# Reshaping a nanobody against YafQ

A tryptophan sits on one of the helices of YafQ, a bacterial mRNA interferase, and its broad aromatic ring offers a binder plenty to lean on. The site around it includes a tyrosine, a phenylalanine and, on another helix, a pair of methionines. Here a script makes substitutions in a 114-residue nanobody aimed at that surface, always working from the running best. The structures are all predictions, and every verdict on binding is computed from them rather than measured.

Target sequence: MTSKKTAKDKRAVLPRSSDYTKEFLADWQRLSRSGRYDMGKLKQVMMLIIANDEPLGAEWVDHALSGNQWKNCRELHVGGNFLLIYRIEPLSKFEMVVFVRTGTHSELFK

Starting nanobody: DVQLQESGGGLVQAGGSLRLSCAASGSISDFLDMGWWRQAPGKEREFVARIILSEITQLADSVKGRFTISIDSAENTLALQMNRLKPEDTAVYYCFALGSGEYWGQGTQVTVSS

Co-folded model of the target and the binder:
Amino acid sequence: MTSKKTAKDKRAVLPRSSDYTKEFLADWQRLSRSGRYDMGKLKQVMMLIIANDEPLGAEWVDHALSGNQWKNCRELHVGGNFLLIYRIEPLSKFEMVVFVRTGTHSELFK
Amino acid sequence: DVQLQESGGGLVQAGGSLRLSCAASGSISDFLDMGWWRQAPGKEREFVARIILSEITQLADSVKGRFTISIDSAENTLALQMNRLKPEDTAVYYCFALGSGEYWGQGTQVTVSS
């Protein structure tokens, strides 16, 4: 039983809403059918992004993308050349994550 | 092609309970999202509950504390447990799944009498 609470302990971190682009849905289906990709690890990082309990660990190599095509997008590495591209959009009360693309570097950045 | 079939609707008195089930033709673990929407006569279809990535649940404010959404992996079904039902819960309830596209069931009627 904790006997004391600080002001930091009272702050709530709100989970994000989630949405998906049409391109992401197609990517998801293609990768799932191939059987060559660790879809479990992809789900794991997607859940971390939605939960928003803490910053992503350095192992994901999460970073911002540049260029108008990728405005407000971030990329991370699920493993090897297996990537996830997403963006965070503000809502009035909390944030929304939009999952934009997933796949190999060559598929996403031809 | 994914097919969804709802069951478990019916007539129940206010304060009662119902459990809806949604059977899918493919493995439900392959969907990104699954959930329930409802439509009352003369109203637009509204969100009720969803499970994201088979793990994260979200419920509409109007049903929080009364409804529970879950996946039964052994039966390959999505379930909605509805407790302390109110007449305002009367609607057709639709199962929804998101994978390579959007998939909807044909709906099951829930009627809550006062």

Residues are numbered sequentially along each chain, with no antibody scheme. At the start, the nanobody's CDR1 loop meets target Tyr20, Phe24, Trp28 and Lys43. CDR2 lies along the helix bearing target Lys43, Met46, Met47 and Ile50, while CDR3 reaches target Leu25.

## Round 1: L32Y and I52L

What do a tyrosine in CDR1 and a leucine in CDR2 do? Predicted affinity is far lower, and the starting design stays.

Binder Leu32 nestles against target Tyr20, Phe24 and Trp28, whereas binder Ile52 only grazes target Ser18. The variant has no reliably modelled binding position. Tyrosine may be too bulky for that aromatic cluster, though I52L could share the blame.

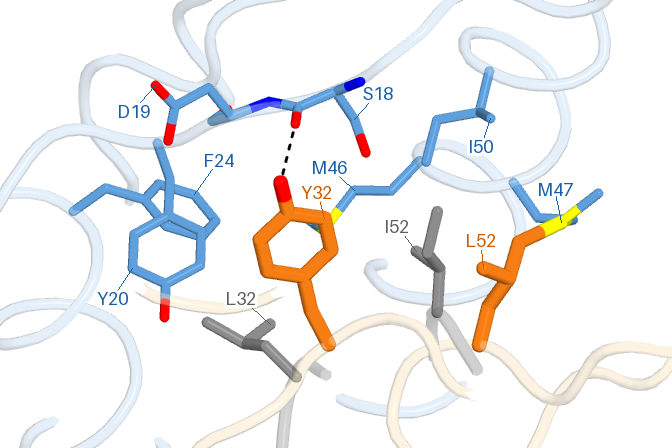
L32Y and I52L near target Ser18, Tyr20 and Phe24, with old side chains in gray, new ones in orange and target residues in blue. These views use one predicted model apiece and draw its polar contacts as dashes; the description keeps to bonds found in a majority of the models.

## Round 2: D33E and G99Y

How does a longer acid in CDR1 fare alongside a ring in CDR3? The pair is expected to help, and becomes the running best.

Binder Gly99 has no lasting contact, but Tyr99 rests against target Trp28 and Gln29. Binder Glu33 only brushes target Tyr20, giving up the hydrogen bond and packing of Asp33, while the backbone of binder Asp30 gains a hydrogen bond to target Trp28. The ring is a plausible source of the gain, although this round cannot separate the substitutions.

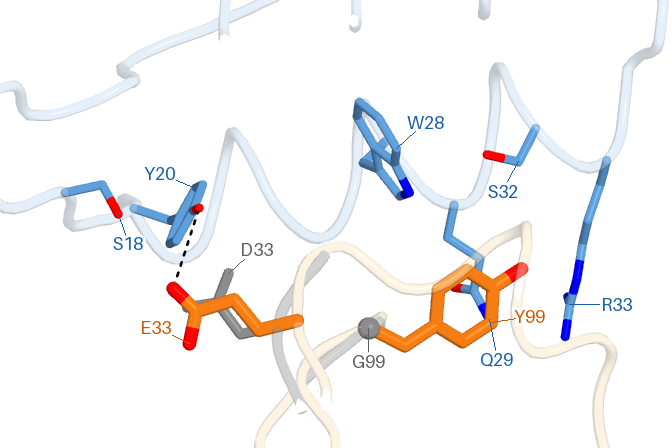
G99Y and D33E with target Tyr20, Trp28 and Gln29.

## Round 3: R50K and E102R

What follows from swapping bases in CDR2 and reversing a charge in CDR3? Predicted affinity is much higher, and both substitutions carry forward.

Binder Lys50 loses the faint contact Arg50 has with target Ser18. Binder Arg102 just reaches target Asp19, where Glu102 makes no stable contact. Meanwhile, binder Glu33 now hydrogen bonds to target Ser18 and packs against Tyr20. Replacing an acid with a base near an aspartate makes electrostatic sense, but neither substitution can claim the gain alone.

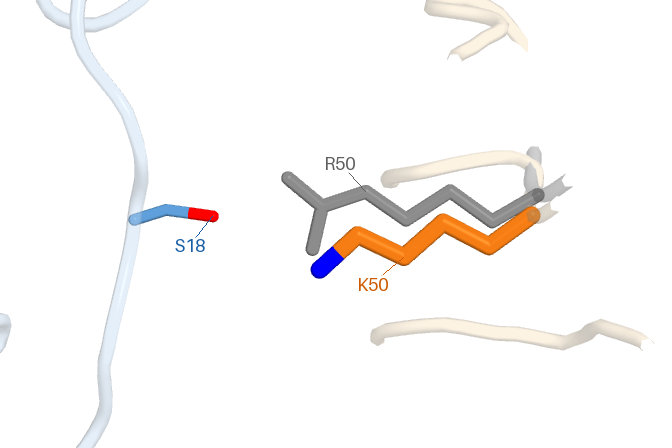
R50K beside target Ser18.

## Round 4: I56L

Does the branching of this CDR2 side chain matter? Predicted affinity is essentially unchanged, so Ile56 stays.

Both isomers lie against target Met47 and Ile50. This greasy patch seems to accept either shape at this size.

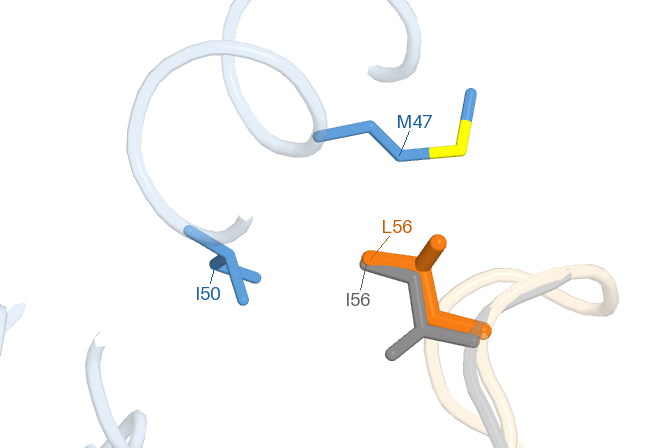
I56L with target Met47 and Ile50.

## Round 5: S29G and L32S

What if two CDR1 side chains shrink? The combination is expected to hurt badly and is dropped.

In the running best, binder Ser29 hydrogen bonds to target Lys43 through its backbone, and binder Leu32 contacts target Tyr20, Phe24 and Trp28. No dependable arrangement of the complex emerges for the variant. Serine probably leaves the aromatic cluster unfilled, and glycine may also loosen the loop.

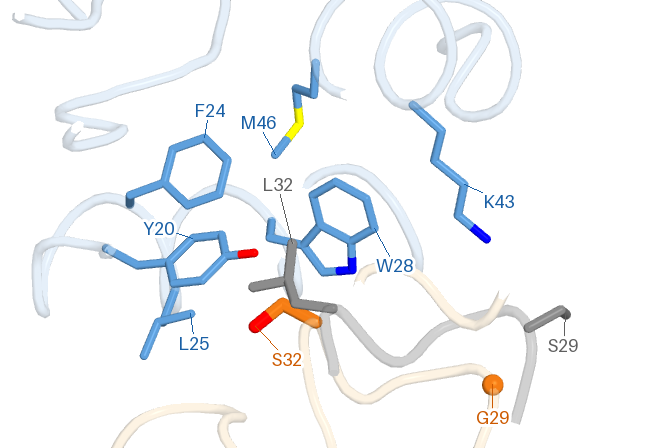
L32S and S29G with target Tyr20, Phe24, Trp28 and Lys43.

## Round 6: L98I

What does moving a methyl group in CDR3 do? It is expected to help, and Ile98 joins the running best.

Binder Leu98 by now touches target Tyr20 and Leu25, and isoleucine keeps the same partners. The new feature is a hydrogen bond from binder Arg102 to the backbone of target Tyr20. Isoleucine branches closer to the main chain, which may settle the loop in a way that favors this bond.

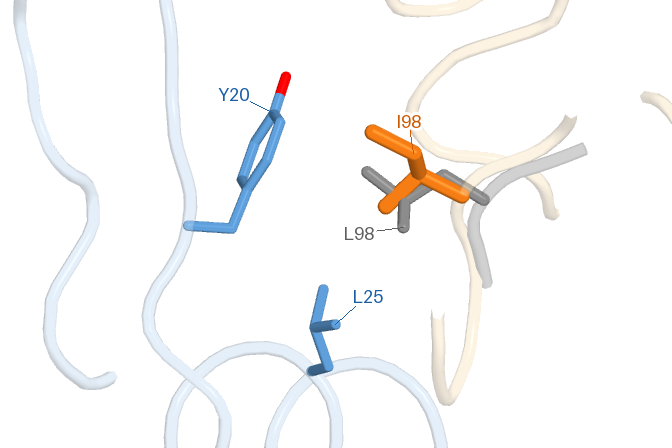
L98I with target Tyr20 and Leu25.

## Round 7: S29M and Y99D

How do methionine in CDR1 and aspartate in CDR3 fare together? Predicted affinity is lower, and neither is kept.

Binder Met29 only skims target Lys43, without the backbone hydrogen bond of Ser29. Binder Asp99 gives up the tyrosine's packing on target Trp28 and Gln29 for a glancing contact with Leu25. Either loss could matter.

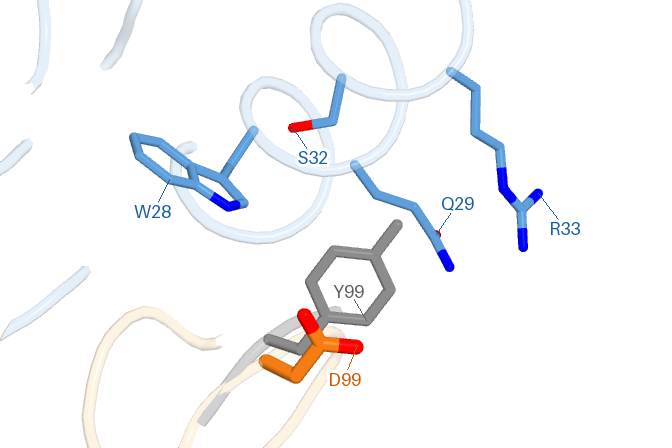
Y99D with target Trp28, Gln29, Ser32 and Arg33.

## Round 8: L53N and Y99I

What about an amide in CDR2 with an isoleucine in CDR3? Predicted affinity is sharply lower, so the running best stands.

Binder Leu53 spans target Trp28, Lys43, Met46 and Met47. Asn53 adds a hydrogen bond to target Lys43 but loses Trp28 and Met46, and binder Ile99 makes only light contact with target Leu25 and Trp28. Binder Asp30 also loses its bond to target Trp28, and binder Leu32 slips off target Phe24.

New contacts, from binder Lys50 to target Ser18 and binder Ile52 to target Ile50, apparently cannot repay the loss around the tryptophan.

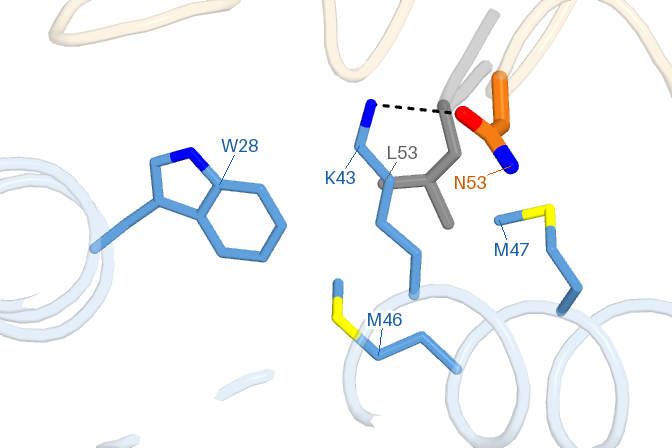
L53N with target Trp28, Lys43, Met46 and Met47.

## Round 9: S29D and L53S

What happens with an acid in CDR1 and a serine in CDR2? The pair is expected to hurt a great deal and is set aside.

Binder Asp29 preserves the backbone bond to target Lys43. Binder Ser53 retains only Lys43 of the leucine's target partners, although binder Ile52 picks up target Ile50. Lost hydrophobic packing at position 53 is the likelier cause, though a cost from the aspartate cannot be excluded.

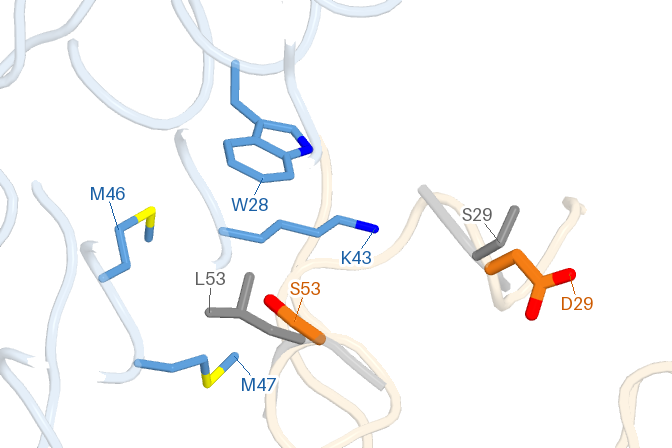
L53S and S29D with target Trp28, Lys43, Met46 and Met47.

## Round 10: Y99D

What does this aspartate do on its own? Predicted affinity is lower, and Tyr99 remains.

Binder Asp99 again abandons target Trp28 and Gln29 and just grazes Leu25, while binder Ser100 loses target Gln29. Binder Ile52 gains target Ile50 and binder Gln58 bonds to the backbone of target Arg16, without making up the difference. A short acid seems a poor stand-in for a broad ring, and it could by itself account for round 7.

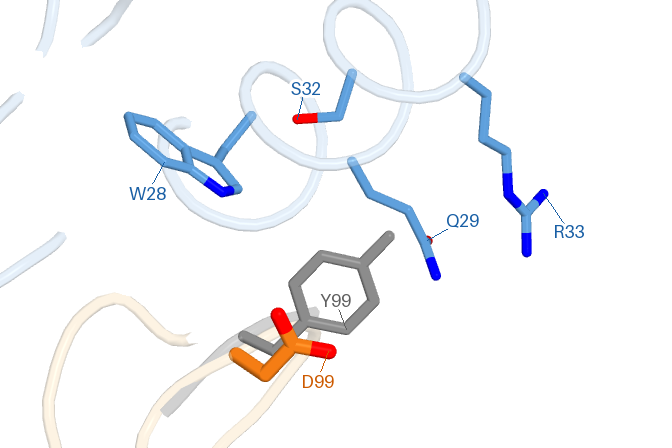
Y99D with target Trp28, Gln29, Ser32 and Arg33.

## Round 11: I98P

How does CDR3 respond to a proline? Predicted affinity is far lower, so Ile98 stays.

Binder Pro98 still packs against target Tyr20 and Leu25, and binder Gln58 gains a bond to the backbone of target Arg16, so the contacts do not explain the drop. Proline restricts the main chain and lacks an amide hydrogen, which might strain the loop.

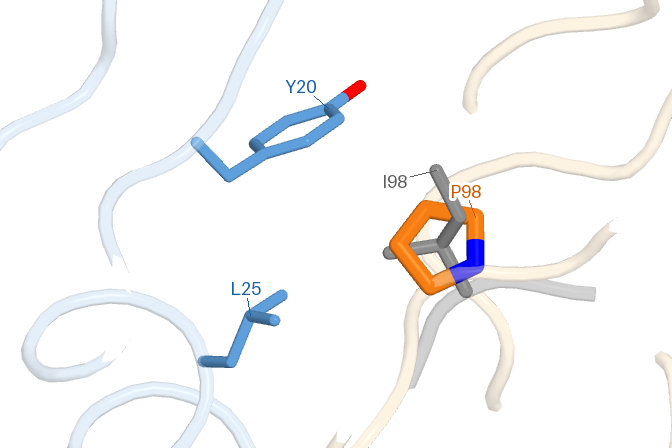
I98P with target Tyr20 and Leu25.

## Round 12: I98L and Y99L

What do two neighboring leucines do in CDR3? They are expected to hurt and are not adopted.

Binder Leu98 keeps target Tyr20 and Leu25, but Leu99 only brushes target Leu25, Trp28 and Gln29, without the tyrosine's firm packing. Binder Arg102 loses both the salt bridge it now has with target Asp19 and its bond to the Tyr20 backbone. That fits round 6, where the latter bond arrives with Ile98, and hints that hydrophobicity alone is not enough at position 99.

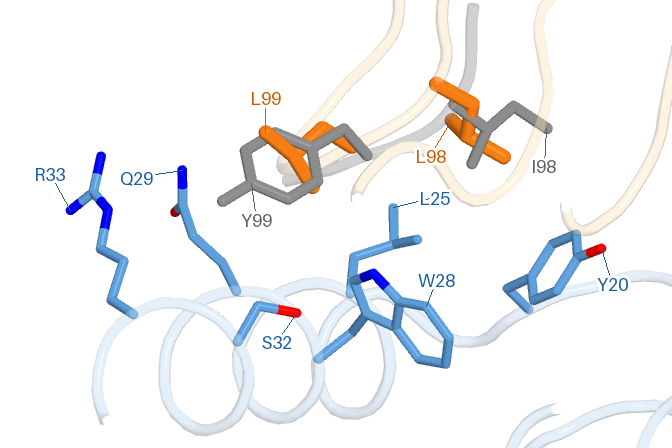
Y99L and I98L with target Tyr20, Leu25, Trp28 and Gln29.

## Round 13: I56V

Does one carbon fewer matter here in CDR2? Predicted affinity is lower, and the isoleucine is retained.

Binder Val56 holds on to target Met47 but no longer reaches target Ile50. Since leucine touches both and matches isoleucine's outcome, reach appears to count for more than branching.

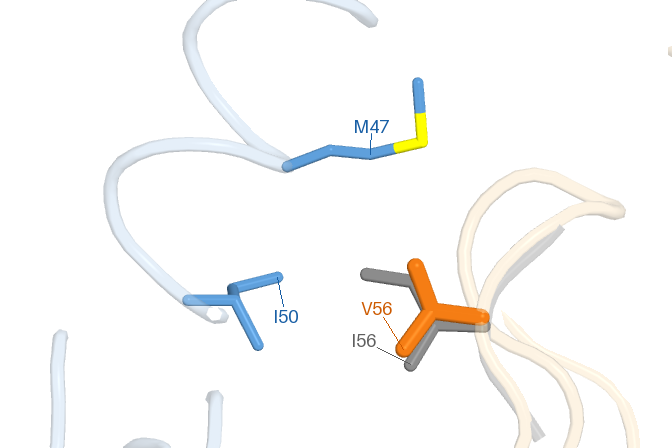
I56V with target Met47 and Ile50.

## Round 14: S100N

What comes of an amide in place of this CDR3 hydroxyl? Predicted affinity holds about level, and Ser100 stays.

Binder Asn100 packs against target Gln29 as serine does, and adds a hydrogen bond to it. Such a bond may simply replace one with water, leaving little net gain.

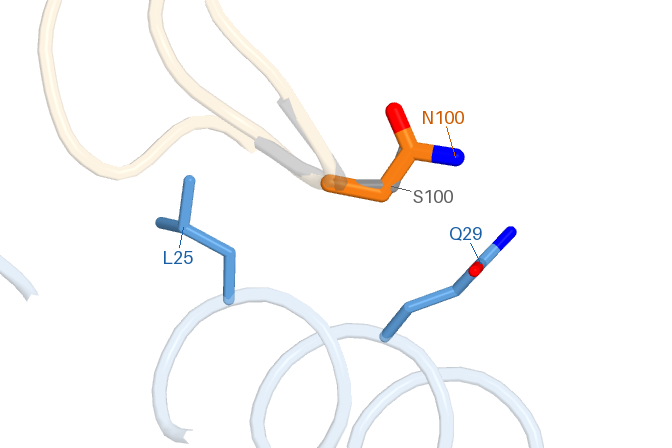
S100N with target Leu25 and Gln29.

## Round 15: S29Q

What does a longer polar side chain do in CDR1? It is expected to make little difference, so Ser29 is kept.

Binder Gln29 makes the same hydrogen bond to target Lys43. Because it comes from the binder's backbone, the side chain probably has some freedom.

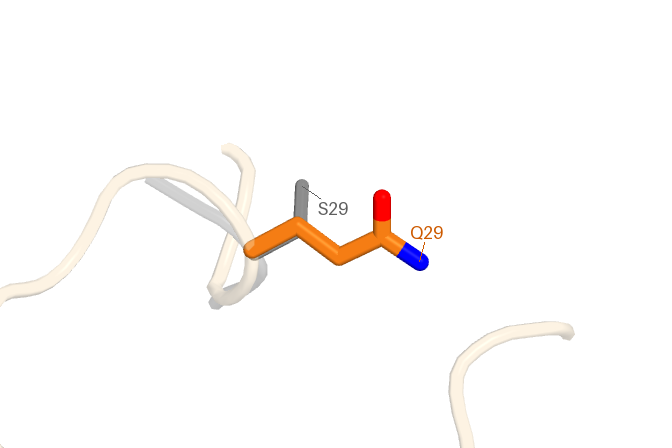
S29Q, with no target residue close enough to be drawn.

## Round 16: L32I

How does isoleucine sit against the aromatic cluster? Predicted affinity is about the same, and Leu32 remains.

Binder Ile32 keeps target Tyr20, Phe24 and Trp28. Set beside the tyrosine and serine variants, each of which carries a second substitution, this suggests a preference for a medium-sized hydrophobic side chain.

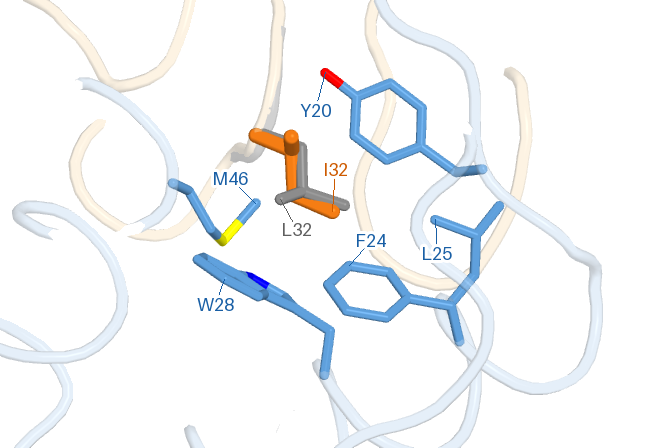
L32I with target Tyr20, Phe24 and Trp28.

## Round 17: S29T

What if this CDR1 serine gains a methyl group? No real shift in affinity is predicted, and the running best is unchanged.

Binder Thr29 maintains the backbone bond to target Lys43. As with glutamine, a different polar side chain leaves that contact intact.

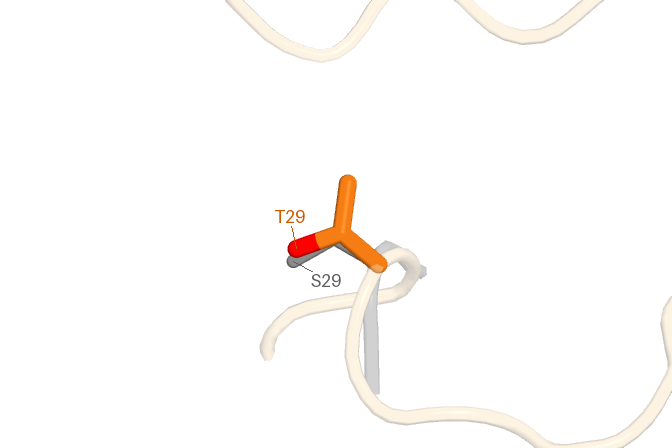
S29T, with no target residue close enough to be drawn.

## Round 18: L53K and I98K

How do lysines in CDR2 and CDR3 fare? They are expected to hurt severely, and both are discarded.

Binder Leu53 covers target Trp28, Lys43, Met46 and Met47, and binder Ile98 covers target Tyr20 and Leu25. With the lysines, the nanobody cannot be placed on the target with any certainty. Burying charge in these largely nonpolar patches is probably costly, and target Lys43 may repel binder Lys53, but the effects cannot be separated.

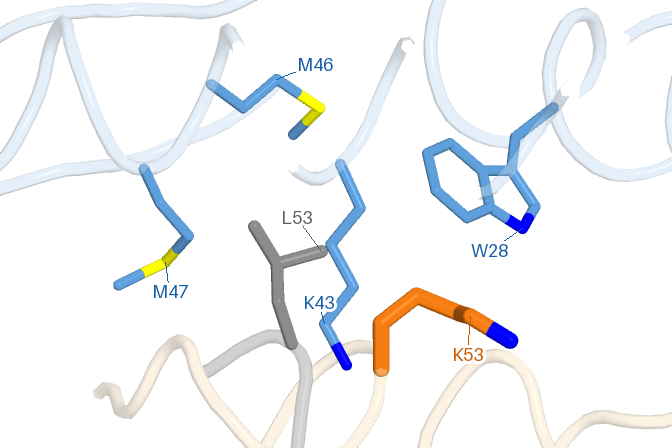
L53K with target Trp28, Lys43, Met46 and Met47.

## Round 19: E33N and I56V

What does an amide in CDR1 do together with valine in CDR2? Predicted affinity is much lower, and the running best stands.

Like Glu33, binder Asn33 hydrogen bonds to target Ser18 and Tyr20 and packs against the latter. Binder Val56 loses target Met47 and barely reaches Ile50, while binder Gln58 gains a bond to the backbone of target Arg16. The drop exceeds that of I56V alone, so glutamate's length or charge may matter, though the contacts at position 33 do not show why.

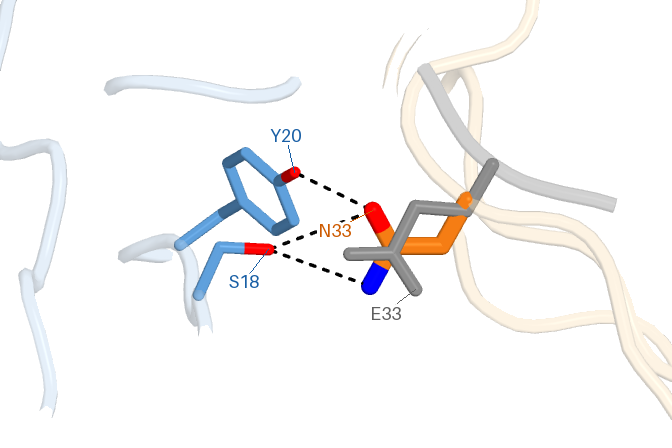
E33N with target Ser18 and Tyr20.

## What YafQ wants from a binder

The best design carries D33E, R50K, L98I, G99Y and E102R. Its predicted affinity is far higher than that of the start, and its interface is modelled with confidence.

Final nanobody: DVQLQESGGGLVQAGGSLRLSCAASGSISDFLEMGWWRQAPGKEREFVAKIILSEITQLADSVKGRFTISIDSAENTLALQMNRLKPEDTAVYYCFAIYSGRYWGQGTQVTVSS

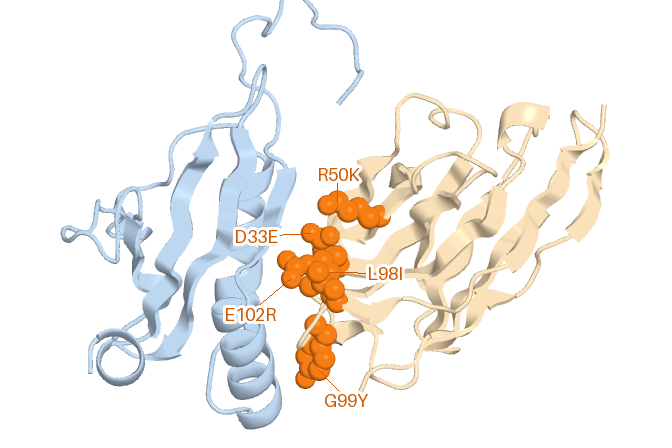
The whole final complex, with the target in pale blue, the binder in pale orange and side chains that differ from the start as orange spheres.

The predictions favor surrounding target Trp28 with well-fitted side chains: leucine or isoleucine at binder position 32, leucine at 53 and tyrosine at 99. Binder position 56 does best with isoleucine or leucine, long enough to span target Met47 and Ile50. At binder position 98, isoleucine is preferred against target Tyr20 and Leu25.

Polar contacts complete the modelled interface. Binder Glu33 bonds to target Ser18 and Tyr20, and binder Arg102 to target Asp19 and the Tyr20 backbone, although neither is varied alone and Arg102 arrives together with Lys50. In the framework, binder Asp1 meets target Gln29 and Arg33. Binder position 29 accepts serine, threonine or glutamine, and position 100 serine or asparagine.

The computed outcomes argue against proline at binder position 98, valine at 56 and aspartate at 99. Paired substitutions also warn, less directly, against tyrosine or serine at 32, polar or charged residues at 53, lysine at 98 and aliphatic replacements for Tyr99. Above all, the predictions favor keeping hydrophobic packing over trading it for an extra hydrogen bond.